The target is a DUF3717 domain-containing protein from Pseudomonas.

Target sequence: MTATVTVSIISRADLQDALVRCCDQHPASGNGHCLHPDAALMADLFGLMLHFRKDSTATADINPAIIAAFERWNKAE

Starting nanobody, numbered sequentially along the chain: EVQLVESGGGLVQAGGSLRLSCAASGFISNIHFTDWYRQAPGKQRVVVASITIRGTTMYSNSVKGRFTISRDNAKNTVYLQMNSLKPEDTAVYYCAAALFSGGGFRTAYWGQGTQVTVSS

Co-folded model of the target and the binder:
Amino acid sequence: MTATVTVSIISRADLQDALVRCCDQHPASGNGHCLHPDAALMADLFGLMLHFRKDSTATADINPAIIAAFERWNKAE
Amino acid sequence: EVQLVESGGGLVQAGGSLRLSCAASGFISNIHFTDWYRQAPGKQRVVVASITIRGTTMYSNSVKGRFTISRDNAKNTVYLQMNSLKPEDTAVYYCAAALFSGGGFRTAYWGQGTQVTVSS
């Protein structure tokens, strides 16, 4: 059983790294329109953080599905 | 190509409410998120609210708690519900759409804007 850690804050740098890990293992298909489901969820949050120039965000207001996707990819080892 | 048409602007007294609409048409499947920007006289255009295709939202600090962005997928329309309006909210409000392209996000489409005027 892998331990699951629920984060209270997501940094943009960590989110970017997680997104990259997911895309490296599950490259987009269909000319870039068919991202892996976890990558699509993380990309939503990453784009909003870039747009609003936020370096981090609290998880309390974030769709739990995005948090779960981030936690799946946040740590490589 | 995507066309965005805003509506719902007008004159309202301070403390009042307005709901702006942004109707999208054309090839909308590539849009990653839709934004509301505003531009007050003599000021730069700034983002106030955004919503993604999956419903995630974010707001500027100046409107958080007062404005709510939402989307009706059946109508391809994004709304901005503006409550507790202040004279400082007076601006032209623009709808914009952003795409993921070339490894980044860029705002690719803009509406023509709708005037919101809040009198004291």
């Amino acid at each position: 059983m892998t331990a699951t850690v629920t984060v209270s804050i997501i940094s943009r740098a960590d989110l970017q790294d997680a997104l990259v890990r997911c895309c490296d293992q599950h490259p987009a298909s269909g000319n870039g329109h068919c991202l892996h489901p976890d990558a699509a969820l993380m990309a939503d949050l990453f784009g909003l953080m870039l747009h609003f120039r936020k370096d981090s965000t609290a998880t309390a207001d974030i769709n739990p599905a995005i948090i779960a996707a981030f936690e799946r990819w946040n740590k490589a080892e | 190509e995507v066309q965005l048409v805003e509506s719902g602007g007008g004159l309202v007294q301070a403390g009042g409410s307005l709901r702006l609409s942004c109707a999208a048409s054309g090839f909308i499947s590539n849009i990653h998120f839709t934004d509301w920007y505003r531009q007050a006289p003599g000021k730069q255009r700034v983002v106030v609210a955004s919503i993604t295709i999956r419903g995630t939202t974010m707001y500027s600090n100046s409107v958080k708690g007062r404005f709510t962005i939402s989307r009706d997928n059946a109508k391809n329309t994004v709304y901005l519900q503006m409550n507790s309006l202040k004279p400082e909210d007076t601006a032209v409000y623009y709808c914009a759409a952003a795409l993921f392209s070339g490894g980044g996000f860029r705002t690719a489409y803009w509406g023509q804007g709708t005037q919101v005027t809040v009198s004291s």

Every structure here, and every gain, loss or lack of change in binding, is a computational estimate rather than a measurement.

## S50T and F105Y

What is the likely consequence of S50T plus F105Y for target engagement?

Prediction: Probably weaker engagement.

In the starting binder, S50 in CDR2 rests against target F52, and F105 in CDR3 lies over target G47. The substitutions add a methyl group and a hydroxyl, respectively. The variant has no reliable modelled pose, and this pair alone cannot show which addition is responsible. The starting design remains the current lead.

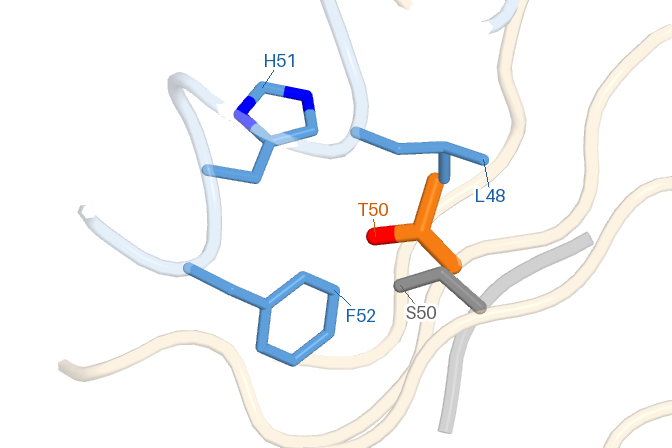
S50T beside target L48, H51 and F52, with the old side chain in gray, the new one in orange and target residues in blue. Each close-up shows one of several predicted models, with close polar atoms joined by dashes; the text goes by what most predictions agree on, which may be fewer bonds.

## F105Y

Is F105Y alone something I'd regret ordering?

Prediction: Not really; binding is about the same.

Tyrosine covers target G47 just as phenylalanine does. Glycine leaves a flat spot on a helix, which either ring can plausibly occupy. This points to S50T as the likely problem in the previous variant. The current lead keeps F105.

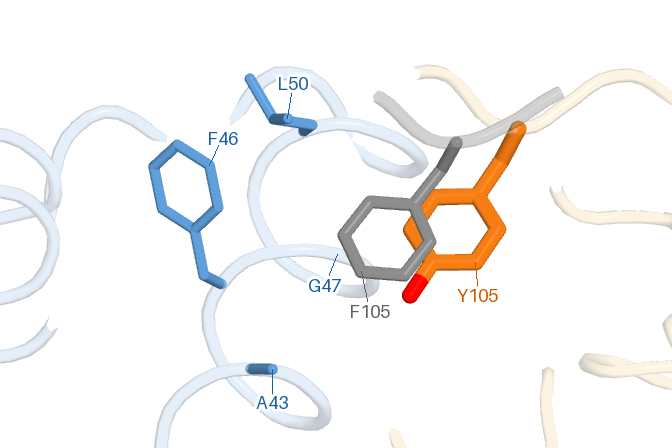
F105Y with target A43, F46, G47 and L50.

## D35Q

Is the D35Q variant affinity-enhancing, affinity-reducing or neutral?

Prediction: Affinity-reducing.

The binder's D35, in CDR1, hydrogen-bonds to target H51. Glutamine can form hydrogen bonds too, but it is longer and uncharged, and the variant cannot be placed on the target with confidence. The histidine may need aspartate's short reach, its charge or both. D35 stays.

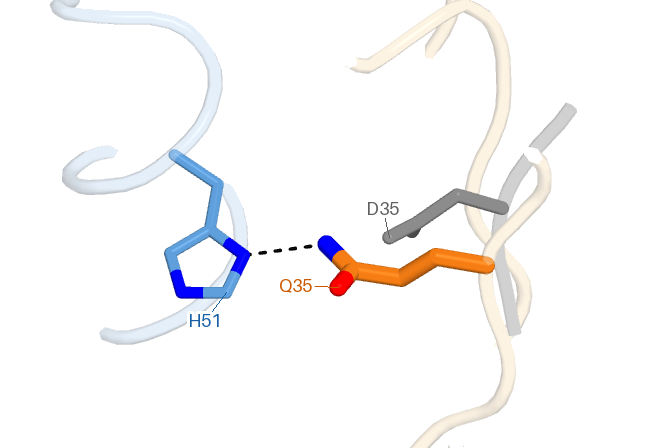
D35Q next to target H51.

## F100R

What does F100R do to binding?

Prediction: It strengthens binding.

F100, in the binder's CDR3, has no consistent contact with the target, and arginine only grazes target H33. So faint a contact hardly explains the gain, though replacing an unused hydrophobic ring with a charged side chain may suit the loop. This variant becomes the current lead.

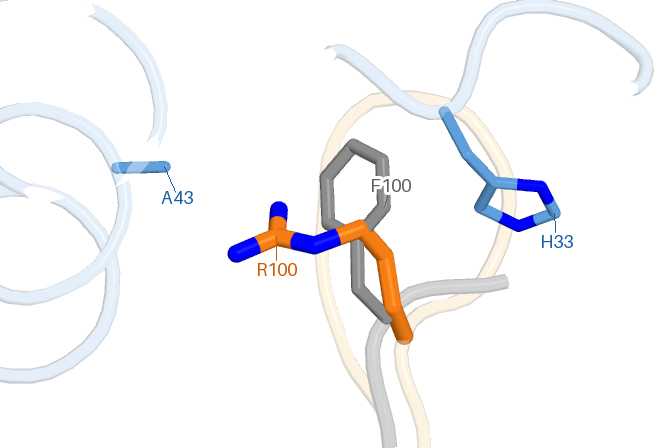
F100R with target H33 and A43.

## S50V

Is the S50V variant a stronger binder?

Prediction: No, it's a much weaker one.

Because binder S50 sits against target F52, a hydrophobic side chain might seem a natural match. Yet valine leaves no dependable pose. Like threonine, it branches right beside the backbone, which suggests that there is little room here for anything wider than serine. The current lead is unchanged.

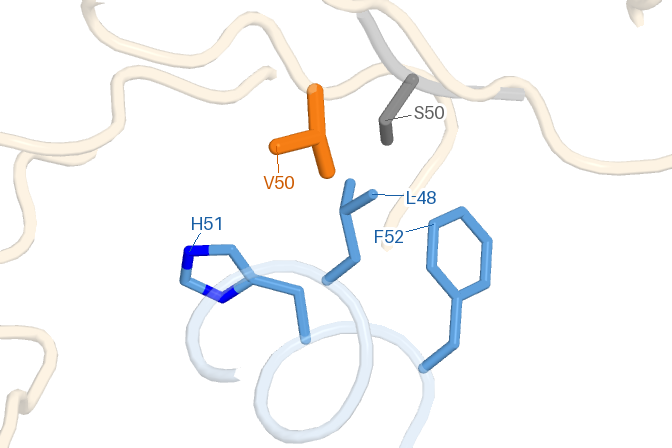
S50V with target L48, H51 and F52.

## S50I and M58I

Should I prioritize S50I with M58I when choosing which binders to make?

Prediction: No, deprioritize it; binding falls sharply.

Both positions are in CDR2. S50 meets target F52, while M58 stretches across target L48, M49, F52 and K54. With isoleucine at both, no convincing complex emerges. Crowding at position 50 would fit the valine result, but the loss of methionine could also contribute. Neither substitution is kept.

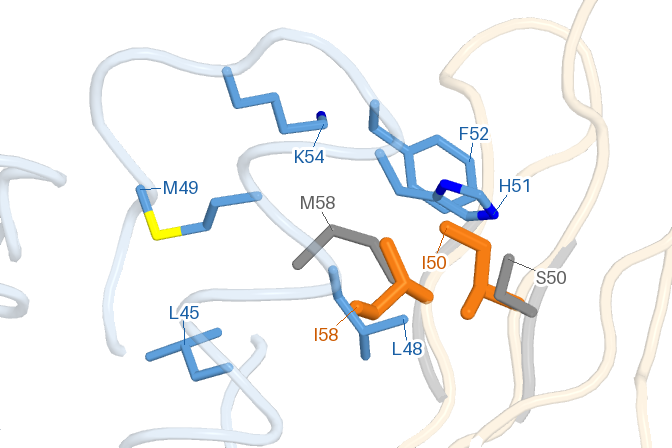
M58I and S50I, laid onto the earlier design's pose, with target L45, L48, M49, H51, F52 and K54.

## M58L

How is M58L likely to affect target engagement?

Prediction: Probably weaker engagement.

Leucine preserves the hydrophobic character of binder M58, yet the variant's placement becomes uncertain. Shape is a plausible reason: methionine's flexible, unbranched chain can follow the surface around target L48, M49 and F52 in a way that a forked one may not. M58 stays.

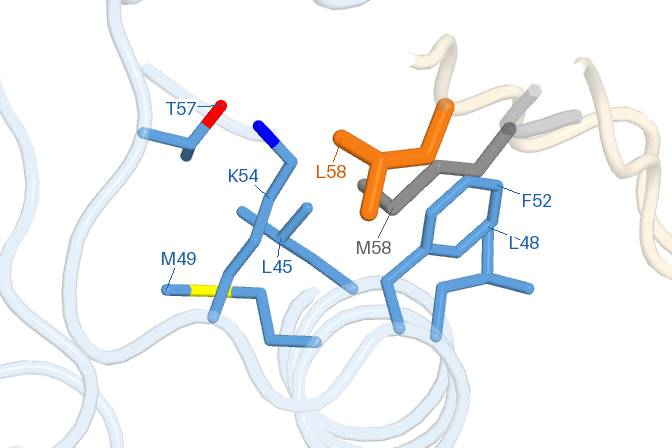
M58L with target L45, L48, M49, F52, K54 and T57.

## F33L

Would I regret ordering F33L?

Prediction: No, it improves binding.

In the current lead, F33 in CDR1 lies against target G47 and L48. Leucine keeps the contact with L48 and meets target H51 in place of G47.

Contacts also appear elsewhere. The backbone of binder Y59 hydrogen-bonds to target K54, and binder R100 gains a hydrogen bond to the backbone of target A43 and a salt bridge with target D44. The smaller side chain may let the nanobody settle better against the helix. F33L joins F100R in the current lead.

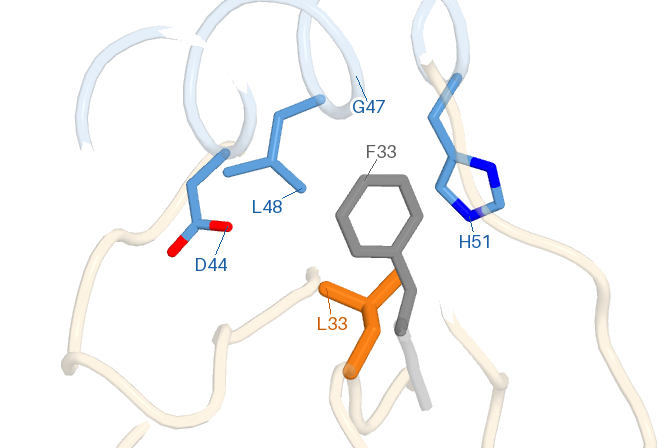
F33L with target D44, G47, L48 and H51.

## Y59A and R100V

Does Y59A with R100V enhance affinity, reduce it or leave it alone?

Prediction: It greatly reduces affinity.

In CDR2, A59 loses the backbone hydrogen bond to target K54 and only brushes target F52. In CDR3, V100 still touches target A43 but cannot make arginine's hydrogen bond or salt bridge.

The nanobody also shifts: its L33 trades target H51 for G47, its T56 leaves target I66, and its M58 leaves target M49. Either substitution could drive this rearrangement, and both are dropped.

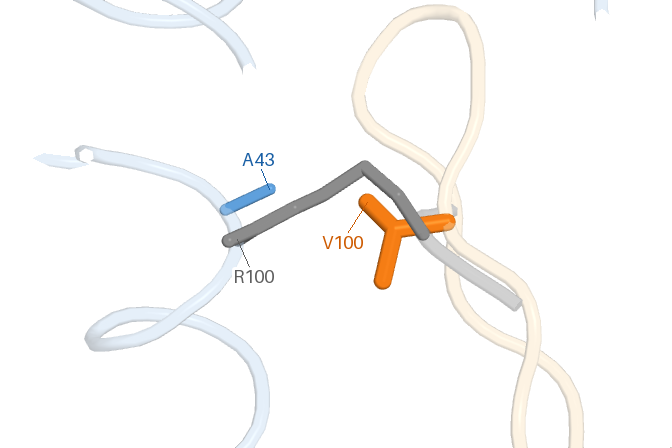
R100V beside target A43, with the old binder laid onto the new pose.

## F105Y in a new background

What does F105Y do now that the binder carries L33 and R100?

Prediction: Nothing notable; binding holds steady.

Either ring at position 105 lies against target G47 and L48, so the hydroxyl again adds no evident benefit. The salt bridge between binder R100 and target D44 disappears without an apparent cost. The current lead retains F105.

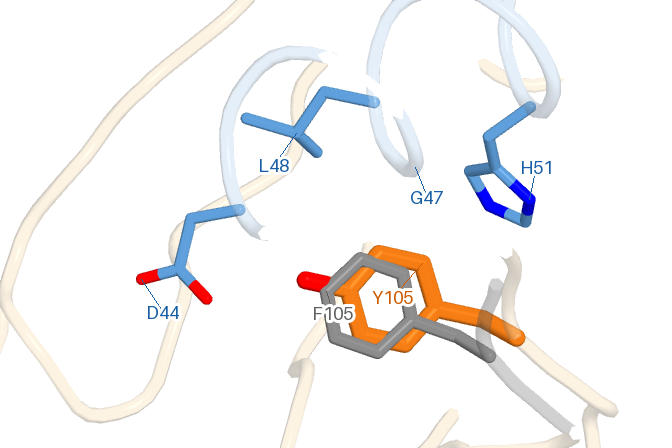
F105Y with target D44, G47, L48 and H51.

## R100S

Does R100S make a stronger binder?

Prediction: No, it binds about as well.

Serine gives up arginine's interactions with target A43 and D44 and makes no lasting contact of its own. Those interactions look valuable in the model, but they seem dispensable. The earlier gain from F100R may therefore owe more to removing phenylalanine than to adding arginine. R100 stays in the current lead.

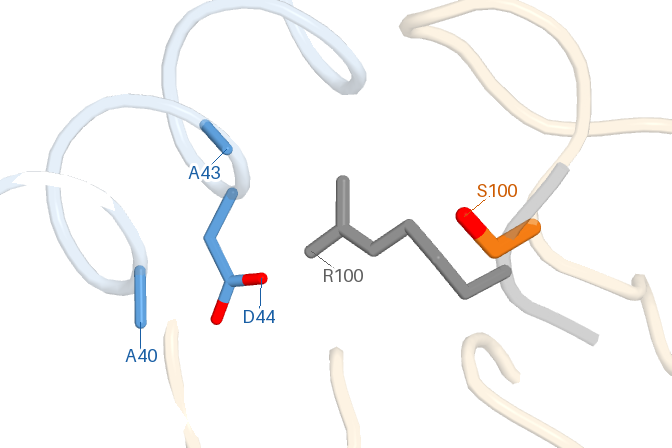
R100S with target A40, A43 and D44.

## L33F and D35L

Should L33F with D35L be high on my list to make?

Prediction: No; binding drops steeply.

These CDR1 residues both contact target H51 in the current lead, and L33 also meets target L48. The variant restores the less favored phenylalanine and replaces aspartate with a side chain that cannot hydrogen-bond. No trustworthy pose results. Earlier variants give reason to suspect both substitutions, though their shares cannot be separated, and neither is kept.

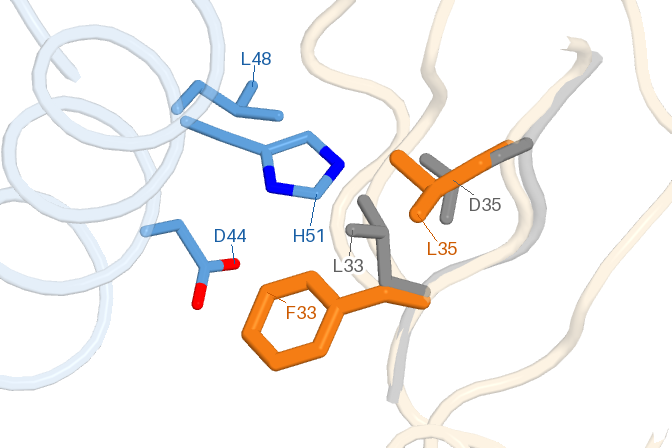
L33F and D35L, laid onto the earlier design's pose, with target D44, L48 and H51.

## R106K

What should I expect from R106K for target engagement?

Prediction: Probably no real change.

Neither arginine nor lysine at this CDR3 position holds a contact with the target, and both are positively charged, so the interface has little reason to respond. The current lead keeps R106.

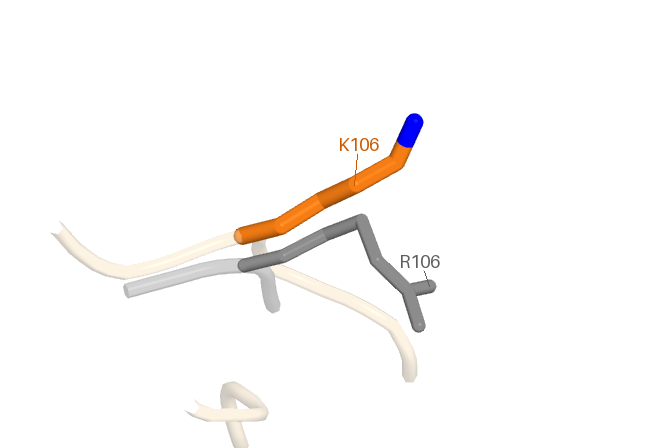
R106K, with no target residue close enough to be drawn.

## G55D and T107V

Is G55D with T107V an order I'd regret?

Prediction: No, binding improves.

Position 55 in CDR2 makes no regular target contact as either glycine or aspartate. In CDR3, T107 has none either, while V107 lightly touches target H51. Elsewhere, the binder's framework residue N61 gains a hydrogen bond to target K54.

These modest changes do not clearly explain the result, and neither substitution can take the credit alone. Both are carried into the current lead.

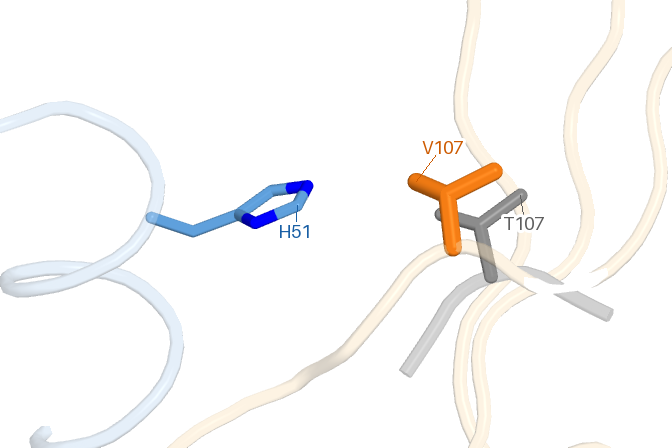
T107V beside target H51.

## R100W

How would you classify R100W: affinity-enhancing, affinity-reducing or neutral?

Prediction: Strongly affinity-reducing.

Tryptophan exchanges arginine's polar bonds to target A43 and D44 for a hydrophobic patch made of target L19, V20, C23, L35 and F46. The pose moves, and binder N30, H32 and L33 pick up contacts with target H33, D44 and G47, respectively. Meanwhile, binder D35, T56 and M58 lose their respective packing against target H51, I66 and M49.

Since serine is tolerated here, losing arginine is unlikely to be the main problem. More probably, the large ring draws the nanobody away from a better fit. R100 stays.

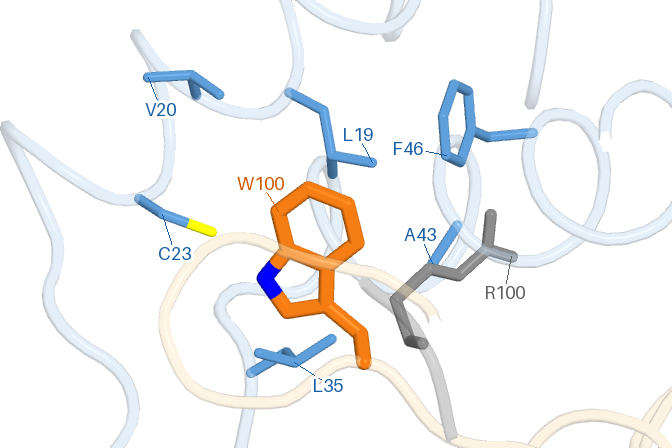
R100W with target L19, V20, C23, L35, A43 and F46, with the old binder laid onto the new pose.

## S50T and G104A

What do S50T and G104A together do to binding?

Prediction: They weaken it greatly.

Binder T50 keeps serine's contact with target F52 and also reaches target L48. In CDR3, G104 skims target G47 and L50, whereas A104 skims only L50. Binder L33, meanwhile, loses its hold on target L48 and H51.

Threonine may be crowding L33 out, in line with the other branched residues tried at position 50, although restricting a flexible glycine could matter too. Neither substitution is adopted.

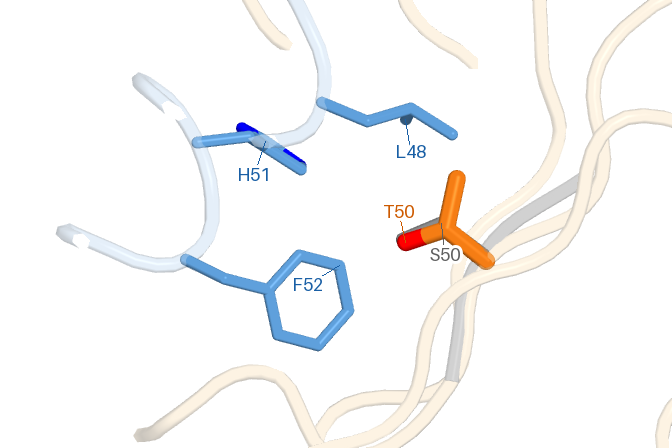
S50T with target L48, H51 and F52.

## What this target wants

The best design overall carries F33L, G55D, F100R and T107V. It is predicted to bind far better than the starting nanobody, with moderate confidence in the modelled interface.

Final sequence: EVQLVESGGGLVQAGGSLRLSCAASGFISNIHLTDWYRQAPGKQRVVVASITIRDTTMYSNSVKGRFTISRDNAKNTVYLQMNSLKPEDTAVYYCAAALRSGGGFRVAYWGQGTQVTVSS

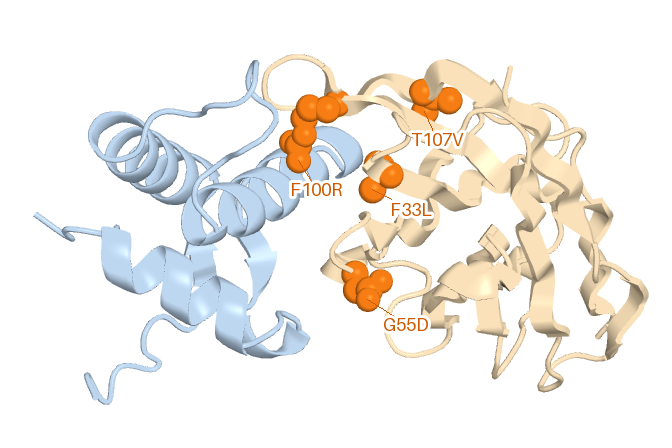
The final complex, with the target in pale blue, the binder in pale orange and side chains that differ from the start as orange spheres.

The predictions favor a binder that fits closely around the helical surface bearing target L48, H51 and F52. On the binder, that means leucine over phenylalanine at 33, aspartate at 35 to hydrogen-bond with target H51, a small serine at 50 and a flexible methionine at 58. Either phenylalanine or tyrosine serves at 105, over target G47 and L48. D55 and V107 are favored as a pair, for reasons that remain unclear.

Other binder residues support the modelled interface without having been varied alone. V47 meets target F52, T56 meets target L48 and I66, and T52 and R54 give target D44 a hydrogen bond and a complementary charge. N61 and the backbone of Y59 bond to target K54, while K64 pairs with target D61.

The predictions disfavor branched side chains at binder positions 50 and 58, and uncharged replacements for D35. At position 100, they favor a polar residue such as arginine or serine over a large hydrophobic ring, even one that finds new contacts of its own.